The target was the probable endolytic peptidoglycan transglycosylase RlpA from Candidatus Cloacimonadota.

Target sequence: MDSQHNSEPPERMVASYYGGRFHGRKTASGERFDKNALTCAHRSLPFDTILIVTNPKNGKSVTVRVNDRGPFTRGRDVDLSYAAAKEIDMLRAGVIPVDVVVVEPLTEMPSEITLEDTASDSSITIR

Starting minibinder sequence: QNLFDEYKSRFFMATVFAAKNGMKEEFERNKKTVLEMAEEDPKIKELLKKVLEAIEKGDYDLAYSLIEDEYEKELALQ

Modelled complex:
Amino acid sequence: MDSQHNSEPPERMVASYYGGRFHGRKTASGERFDKNALTCAHRSLPFDTILIVTNPKNGKSVTVRVNDRGPFTRGRDVDLSYAAAKEIDMLRAGVIPVDVVVVEPLTEMPSEITLEDTASDSSITIR
Amino acid sequence: QNLFDEYKSRFFMATVFAAKNGMKEEFERNKKTVLEMAEEDPKIKELLKKVLEAIEKGDYDLAYSLIEDEYEKELALQ
């Protein structure tokens, strides 16, 4: 239900992925890097932005959340966690072009979705 | 002596990037982290002083170059 009204055309980016030496260390968001979580670094997208990253060679996709900054190496645009890179079979190649769709977060719940979840949970606010 | 490794270089770079782009909350958060690194090593403290001075002058290219040069020196020692 979430990706259609957030689908800009994919943007071609160059992806790499974190080495294992970063595991457990702070990211720029303040979270600790977990190589097994589906996360990424981007230079400027807000933290918690959701990306769908597709490897154009094999058509595999992974959904990641931005929780770090970088890469700052010229010619690279996104660093994936190890788990995310594994999901799209890019570990062997190391650095690949990818197609990226930014999924906009829902800042307000639509009424239709909210009626089932919010009516039961948020009725305390409207009483 | 603490190494100025890729991890520290990345945090310094993120701090400069946040300053350059007016990302005030993120800049202050990242600055706190790099200040903690600097407390542990006089060489890192001296680098941070120069980077922050460059940021204050708005010379972000200098700030990036200082970080890159320090990281390249560390790589050469390996």

All structures and outcomes here were computed, and none reflects a measured affinity.

## Candidate 1

Y7→D exchanged an aromatic ring in the binder's first helix for a short acid. The parent (the best design so far, here the starting sequence) had no reliable placement on the target, so Y7's partners were unknown. Predicted affinity fell, and the mutation was dropped. The candidate also lacked a dependable pose.

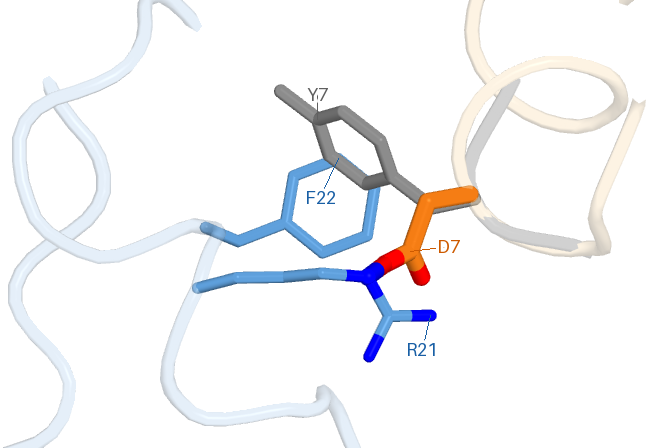
Y7→D near target R21 and F22, with the old binder overlaid on the new pose, the old side chain gray, the new one orange and target residues blue. Dashes in these pictures mark polar contacts in a single prediction; a bond that most other predictions lack is treated as absent in the text.

## Candidate 2

F11→Y added a hydroxyl to a first-helix ring whose contacts were likewise unknown. Relative to the parent, it weakened the predicted association and was discarded. No trustworthy pose emerged to explain why.

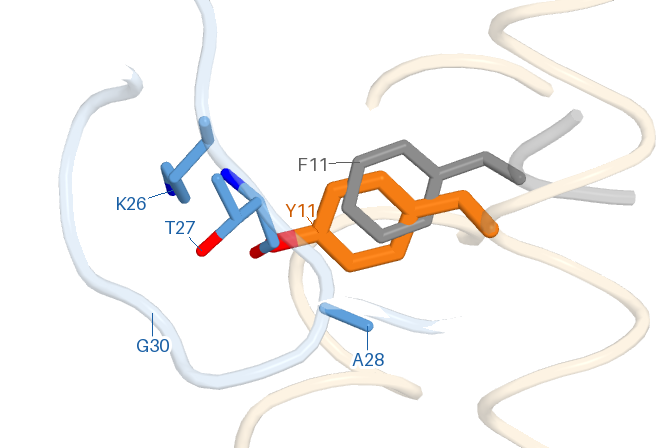
F11→Y beside target K26, T27, A28 and G30.

## Candidate 3

A14→D put a charge in place of a small first-helix alanine. The variant was predicted to perform worse than the parent and was set aside. Aspartate is a poor helix former, which may have contributed, but the interface remained unresolved.

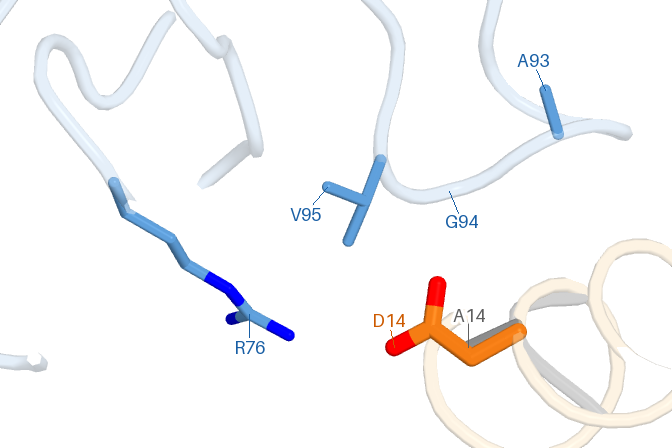
A14→D near target R76, A93, G94 and V95, with the old binder overlaid.

## Candidate 4

R29→K kept a positive charge in the binder's second helix but removed the guanidinium group. The variant was predicted to bind less favorably than the parent and was not kept. Neither residue could be assigned target contacts.

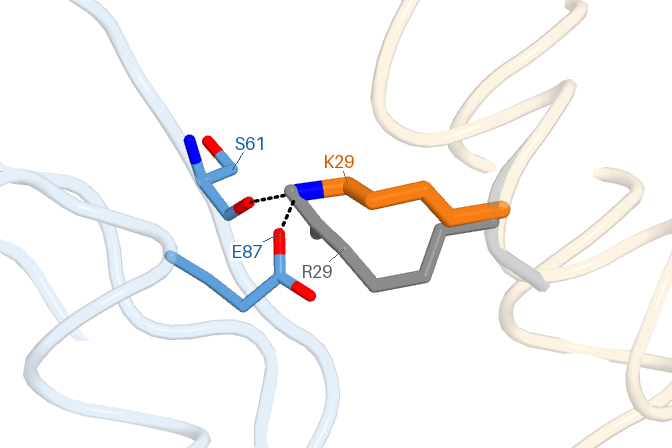
R29→K near target S61 and E87, with the old binder overlaid.

## Candidate 5

N30→L replaced a polar amide in the second helix with a hydrophobic group of similar size. Predicted affinity stayed about level, so the parent was retained. The binder's placement was still uncertain.

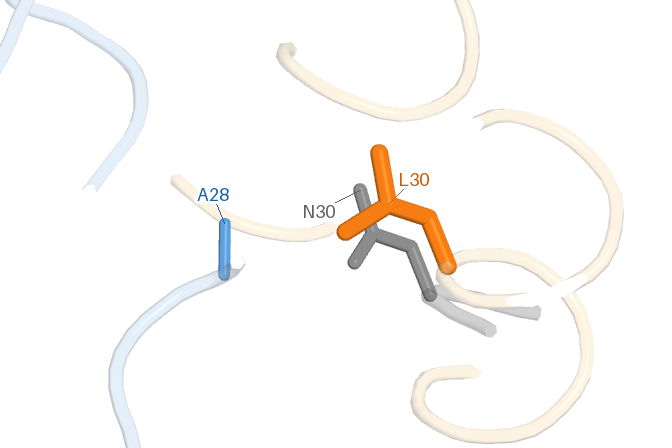
N30→L beside target A28.

## Candidate 6

R10→I swapped a long, charged side chain in the first helix for a branched hydrocarbon. This weakened the modelled association relative to the parent, and R10 stayed. There were no reliable contacts to interpret.

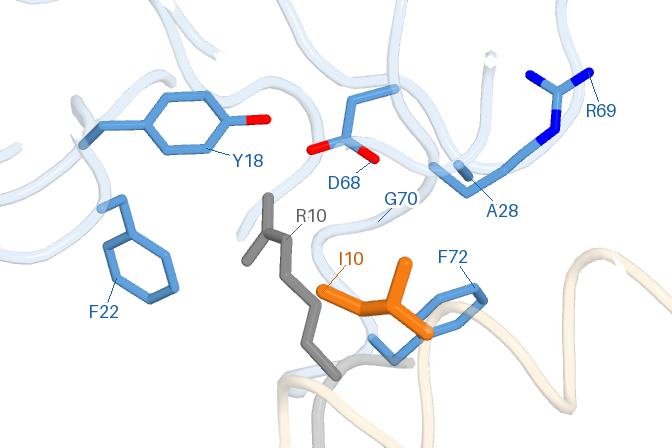
R10→I among target residues including Y18, F22, D68 and F72.

## Candidate 7

E26→A trimmed a second-helix glutamate to a methyl group. The variant fared worse than the parent in the predictions and was dropped. Both charge and reach were lost, and without a settled pose their effects could not be separated.

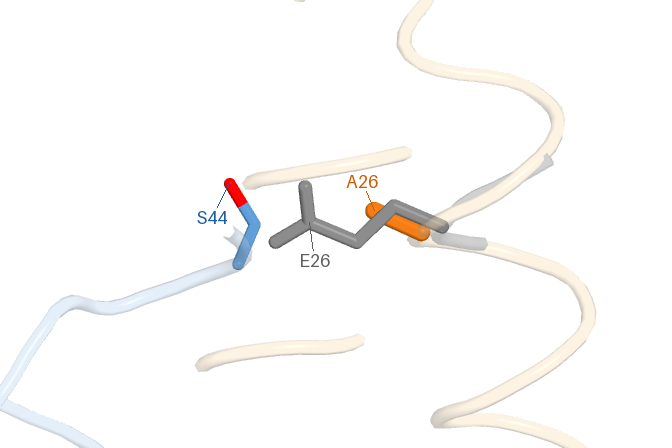
E26→A near target S44, with the old binder overlaid.

## Candidate 8

Y7→V replaced the first-helix tyrosine with a small, nonpolar side chain. Computed binding was less favorable than the parent's, so tyrosine remained. The pose was again doubtful, but neither smaller residue had matched the original.

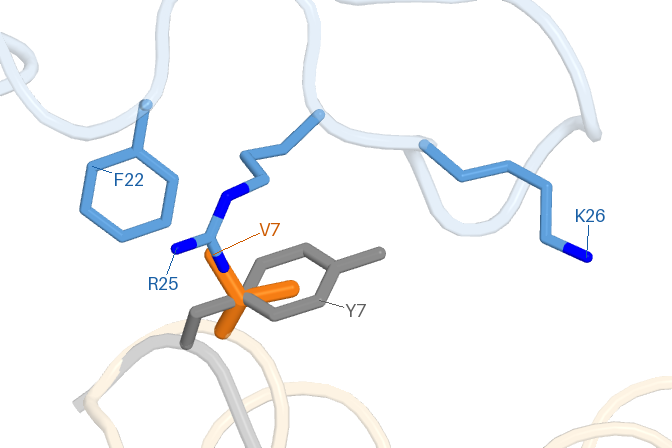
Y7→V beside target F22, R25 and K26.

## Candidate 9

D5→T removed a negative charge from the loop before the binder's first helix. Predicted affinity went down, and the mutation was discarded. The model was too uncertain to show what the charge had contributed.

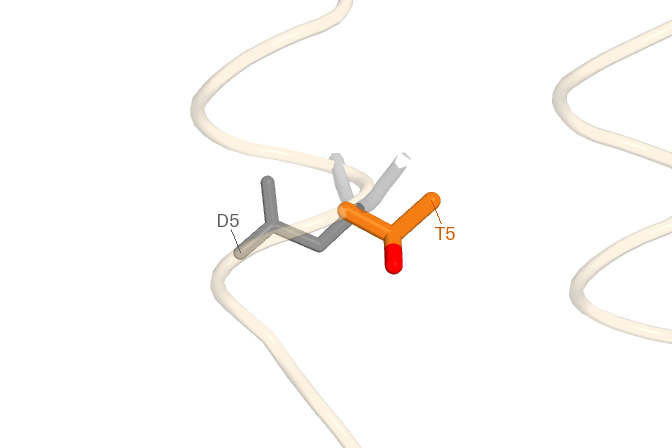
D5→T with the old binder overlaid and no target residue close enough to draw.

## Candidate 10

E26→M kept a long side chain in the second helix but removed its charge. The predicted association was weaker than the parent's, and E26 stayed. No firm pose appeared, although the result suggested that length alone was insufficient.

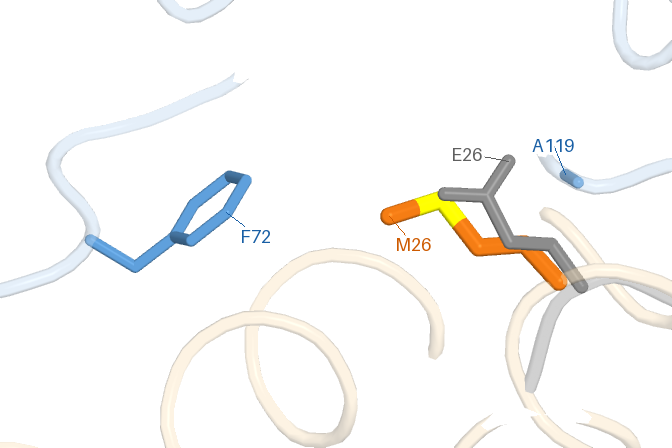
E26→M near target F72 and A119, with the old binder overlaid.

## Candidate 11

R10→W substituted a bulky indole for the first-helix arginine. The variant was predicted to perform worse than the parent and was set aside. Its contacts were unresolved, but both hydrophobic replacements had done worse, hinting that charge or flexibility mattered.

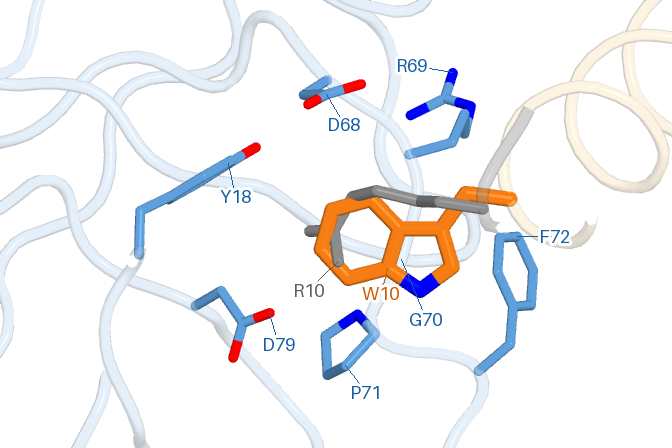
R10→W among target residues including Y18, D68, F72 and D79.

## Candidate 12

T33→V exchanged a hydroxyl for a methyl in the second helix, preserving the branched shape. The variant was expected to bind about as favorably as the parent, which was retained. It too lacked a convincing pose.

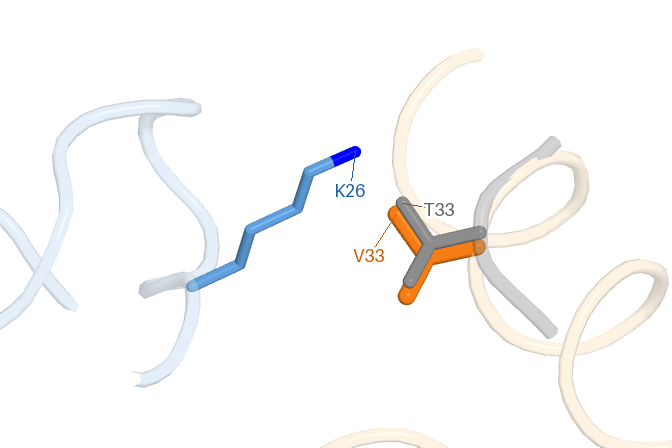
T33→V beside target K26.

## Candidate 13

Y7→F removed only the hydroxyl of the first-helix tyrosine. Predicted affinity declined, and the mutation was dropped. Even this close analogue fell short, suggesting a role for the hydroxyl, though no dependable pose showed one.

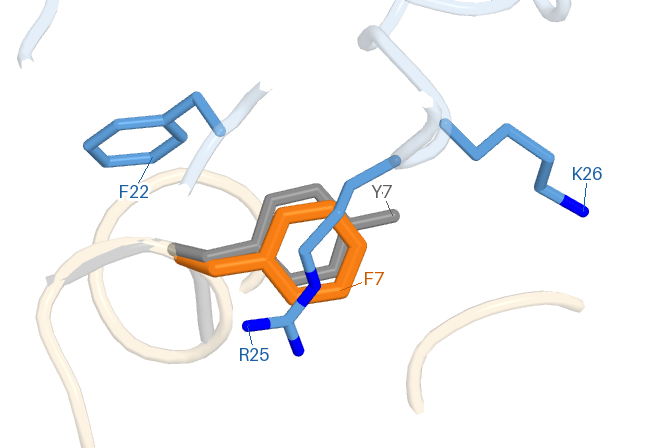
Y7→F beside target F22, R25 and K26.

## Candidate 14

R29→E reversed the charge at a second-helix position with no established contacts. Relative to the parent, it strengthened the predicted association, and this candidate became the new parent.

The binder now had an interpretable pose, yet E29 made no consistent target contact, so direct interactions did not explain the gain. Removing a positive charge may have eased repulsion from a target surface rich in lysine and arginine. That would fit the lack of benefit from lysine at this position.

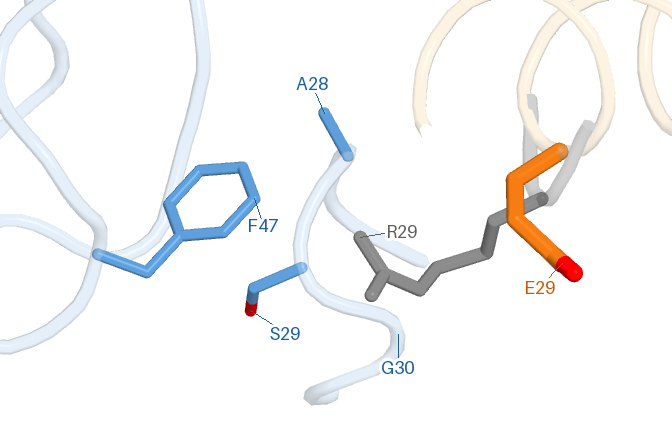
R29→E near target A28, S29, G30 and F47.

## Candidate 15

F11→R replaced an aromatic ring in the first helix with a flexible, charged side chain. In the parent, F11 rested against target K26, T27 and A28. The variant was predicted to outperform the parent and took its place, carrying R29→E along.

R11 kept contact with T27 and hydrogen-bonded to the backbone of target K26. Elsewhere, binder R10 settled against target F72, and binder E29 formed a salt bridge with K26. Binder T33 lost contact with K26, and binder K8 came near the like-charged target R25.

The exposed backbone of this target strand probably suited a flexible hydrogen-bond donor better than a rigid ring, even tyrosine's. The neighboring rearrangements may also have contributed.

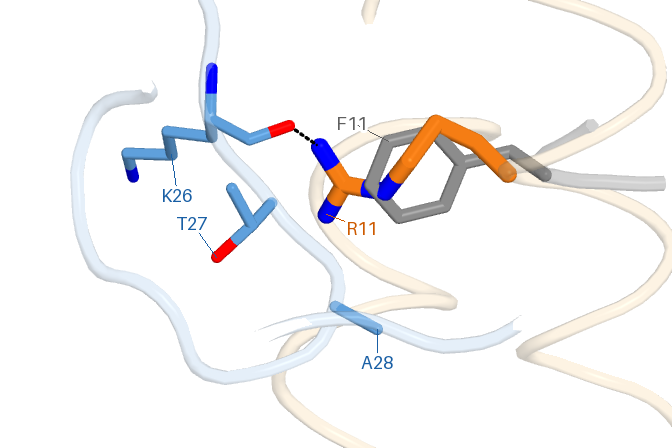
F11→R beside target K26, T27 and A28.

## Candidate 16

F17→W enlarged a first-helix ring that lay against target R43, S44 and R69. The variant was predicted to bind more favorably than the parent and succeeded it, retaining both earlier mutations.

W17 preserved those contacts and also reached target F72. The broader indole probably covered more of this loop surface, where arginine side chains and a phenyl ring offer good partners for an aromatic group.

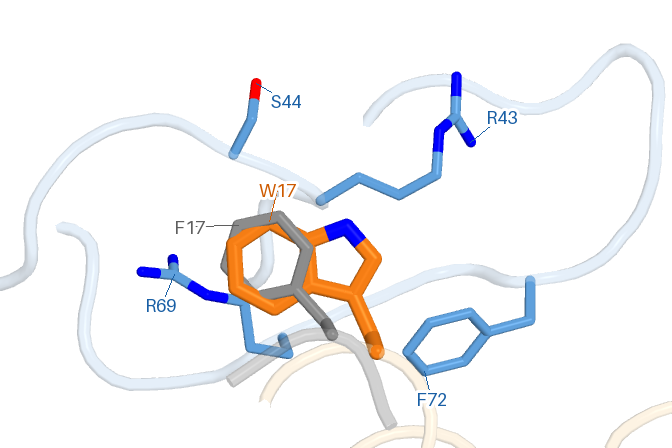
F17→W beside target R43, S44, R69 and F72.

## Candidate 17

E26→D shortened the second-helix acid by one methylene. E26 lay against target F47 and R69 and formed a salt bridge with R69. Predicted affinity fell sharply, and the parent was retained.

D26 kept the salt bridge but lost the packing against both residues, while binder R10 gained contact with target Y18. Charge alone therefore seemed insufficient. Together with the earlier alanine and methionine results, this suggested that the position needed both glutamate's reach and its charge.

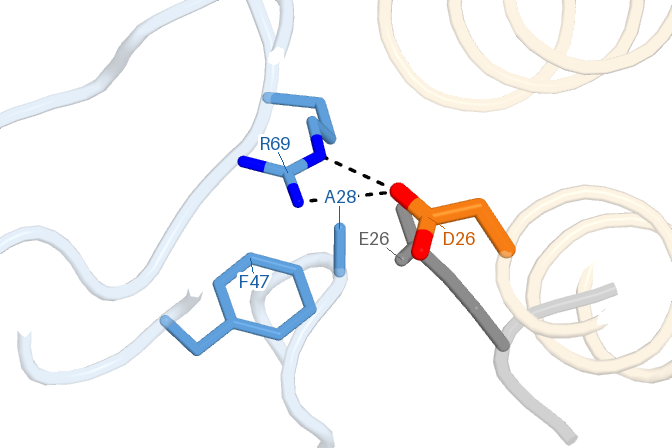
E26→D beside target A28, F47 and R69.

## What the predictions favored

The best design was candidate 16, combining R29→E, F11→R and F17→W. It ranked far above the start and had a confidently predicted interface.

Final sequence: QNLFDEYKSRRFMATVWAAKNGMKEEFEENKKTVLEMAEEDPKIKELLKKVLEAIEKGDYDLAYSLIEDEYEKELALQ

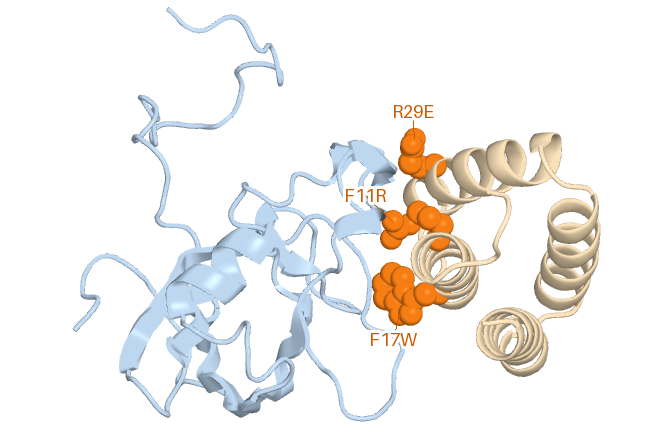
The final complex, with the target pale blue, the binder pale orange and the mutated side chains as orange spheres.

The predictions favored side chains that combined packing with polar interactions. In the binder's first helix, Y7 lay against target F22 and R25 and hydrogen-bonded to the K26 backbone. R10 contacted target F22 and F72 and paired with D79. R11 engaged the K26 backbone, T27 and, through a salt bridge, D68. Position 17 favored a large aromatic spanning target R43, S44, R69 and F72. Binder E6 and M13 added packing on F22 and F72, respectively, but were never varied.

Acids on the binder complemented the target's positive charges: D5 paired with R21 and R25, E26 with R69, and E29 with K26. Binder N30 hydrogen-bonded to the backbone of target A28, although leucine had been about neutral there, as had valine at position 33.

The clearest change to avoid was shortening E26. The predictions also disfavored removing the charge at binder positions 5, 10 or 26, replacing Y7, putting aspartate at 14, and keeping a positive charge at 29 or a ring at 11. Most of those comparisons came from designs without a reliable pose, so their structural explanations remained tentative.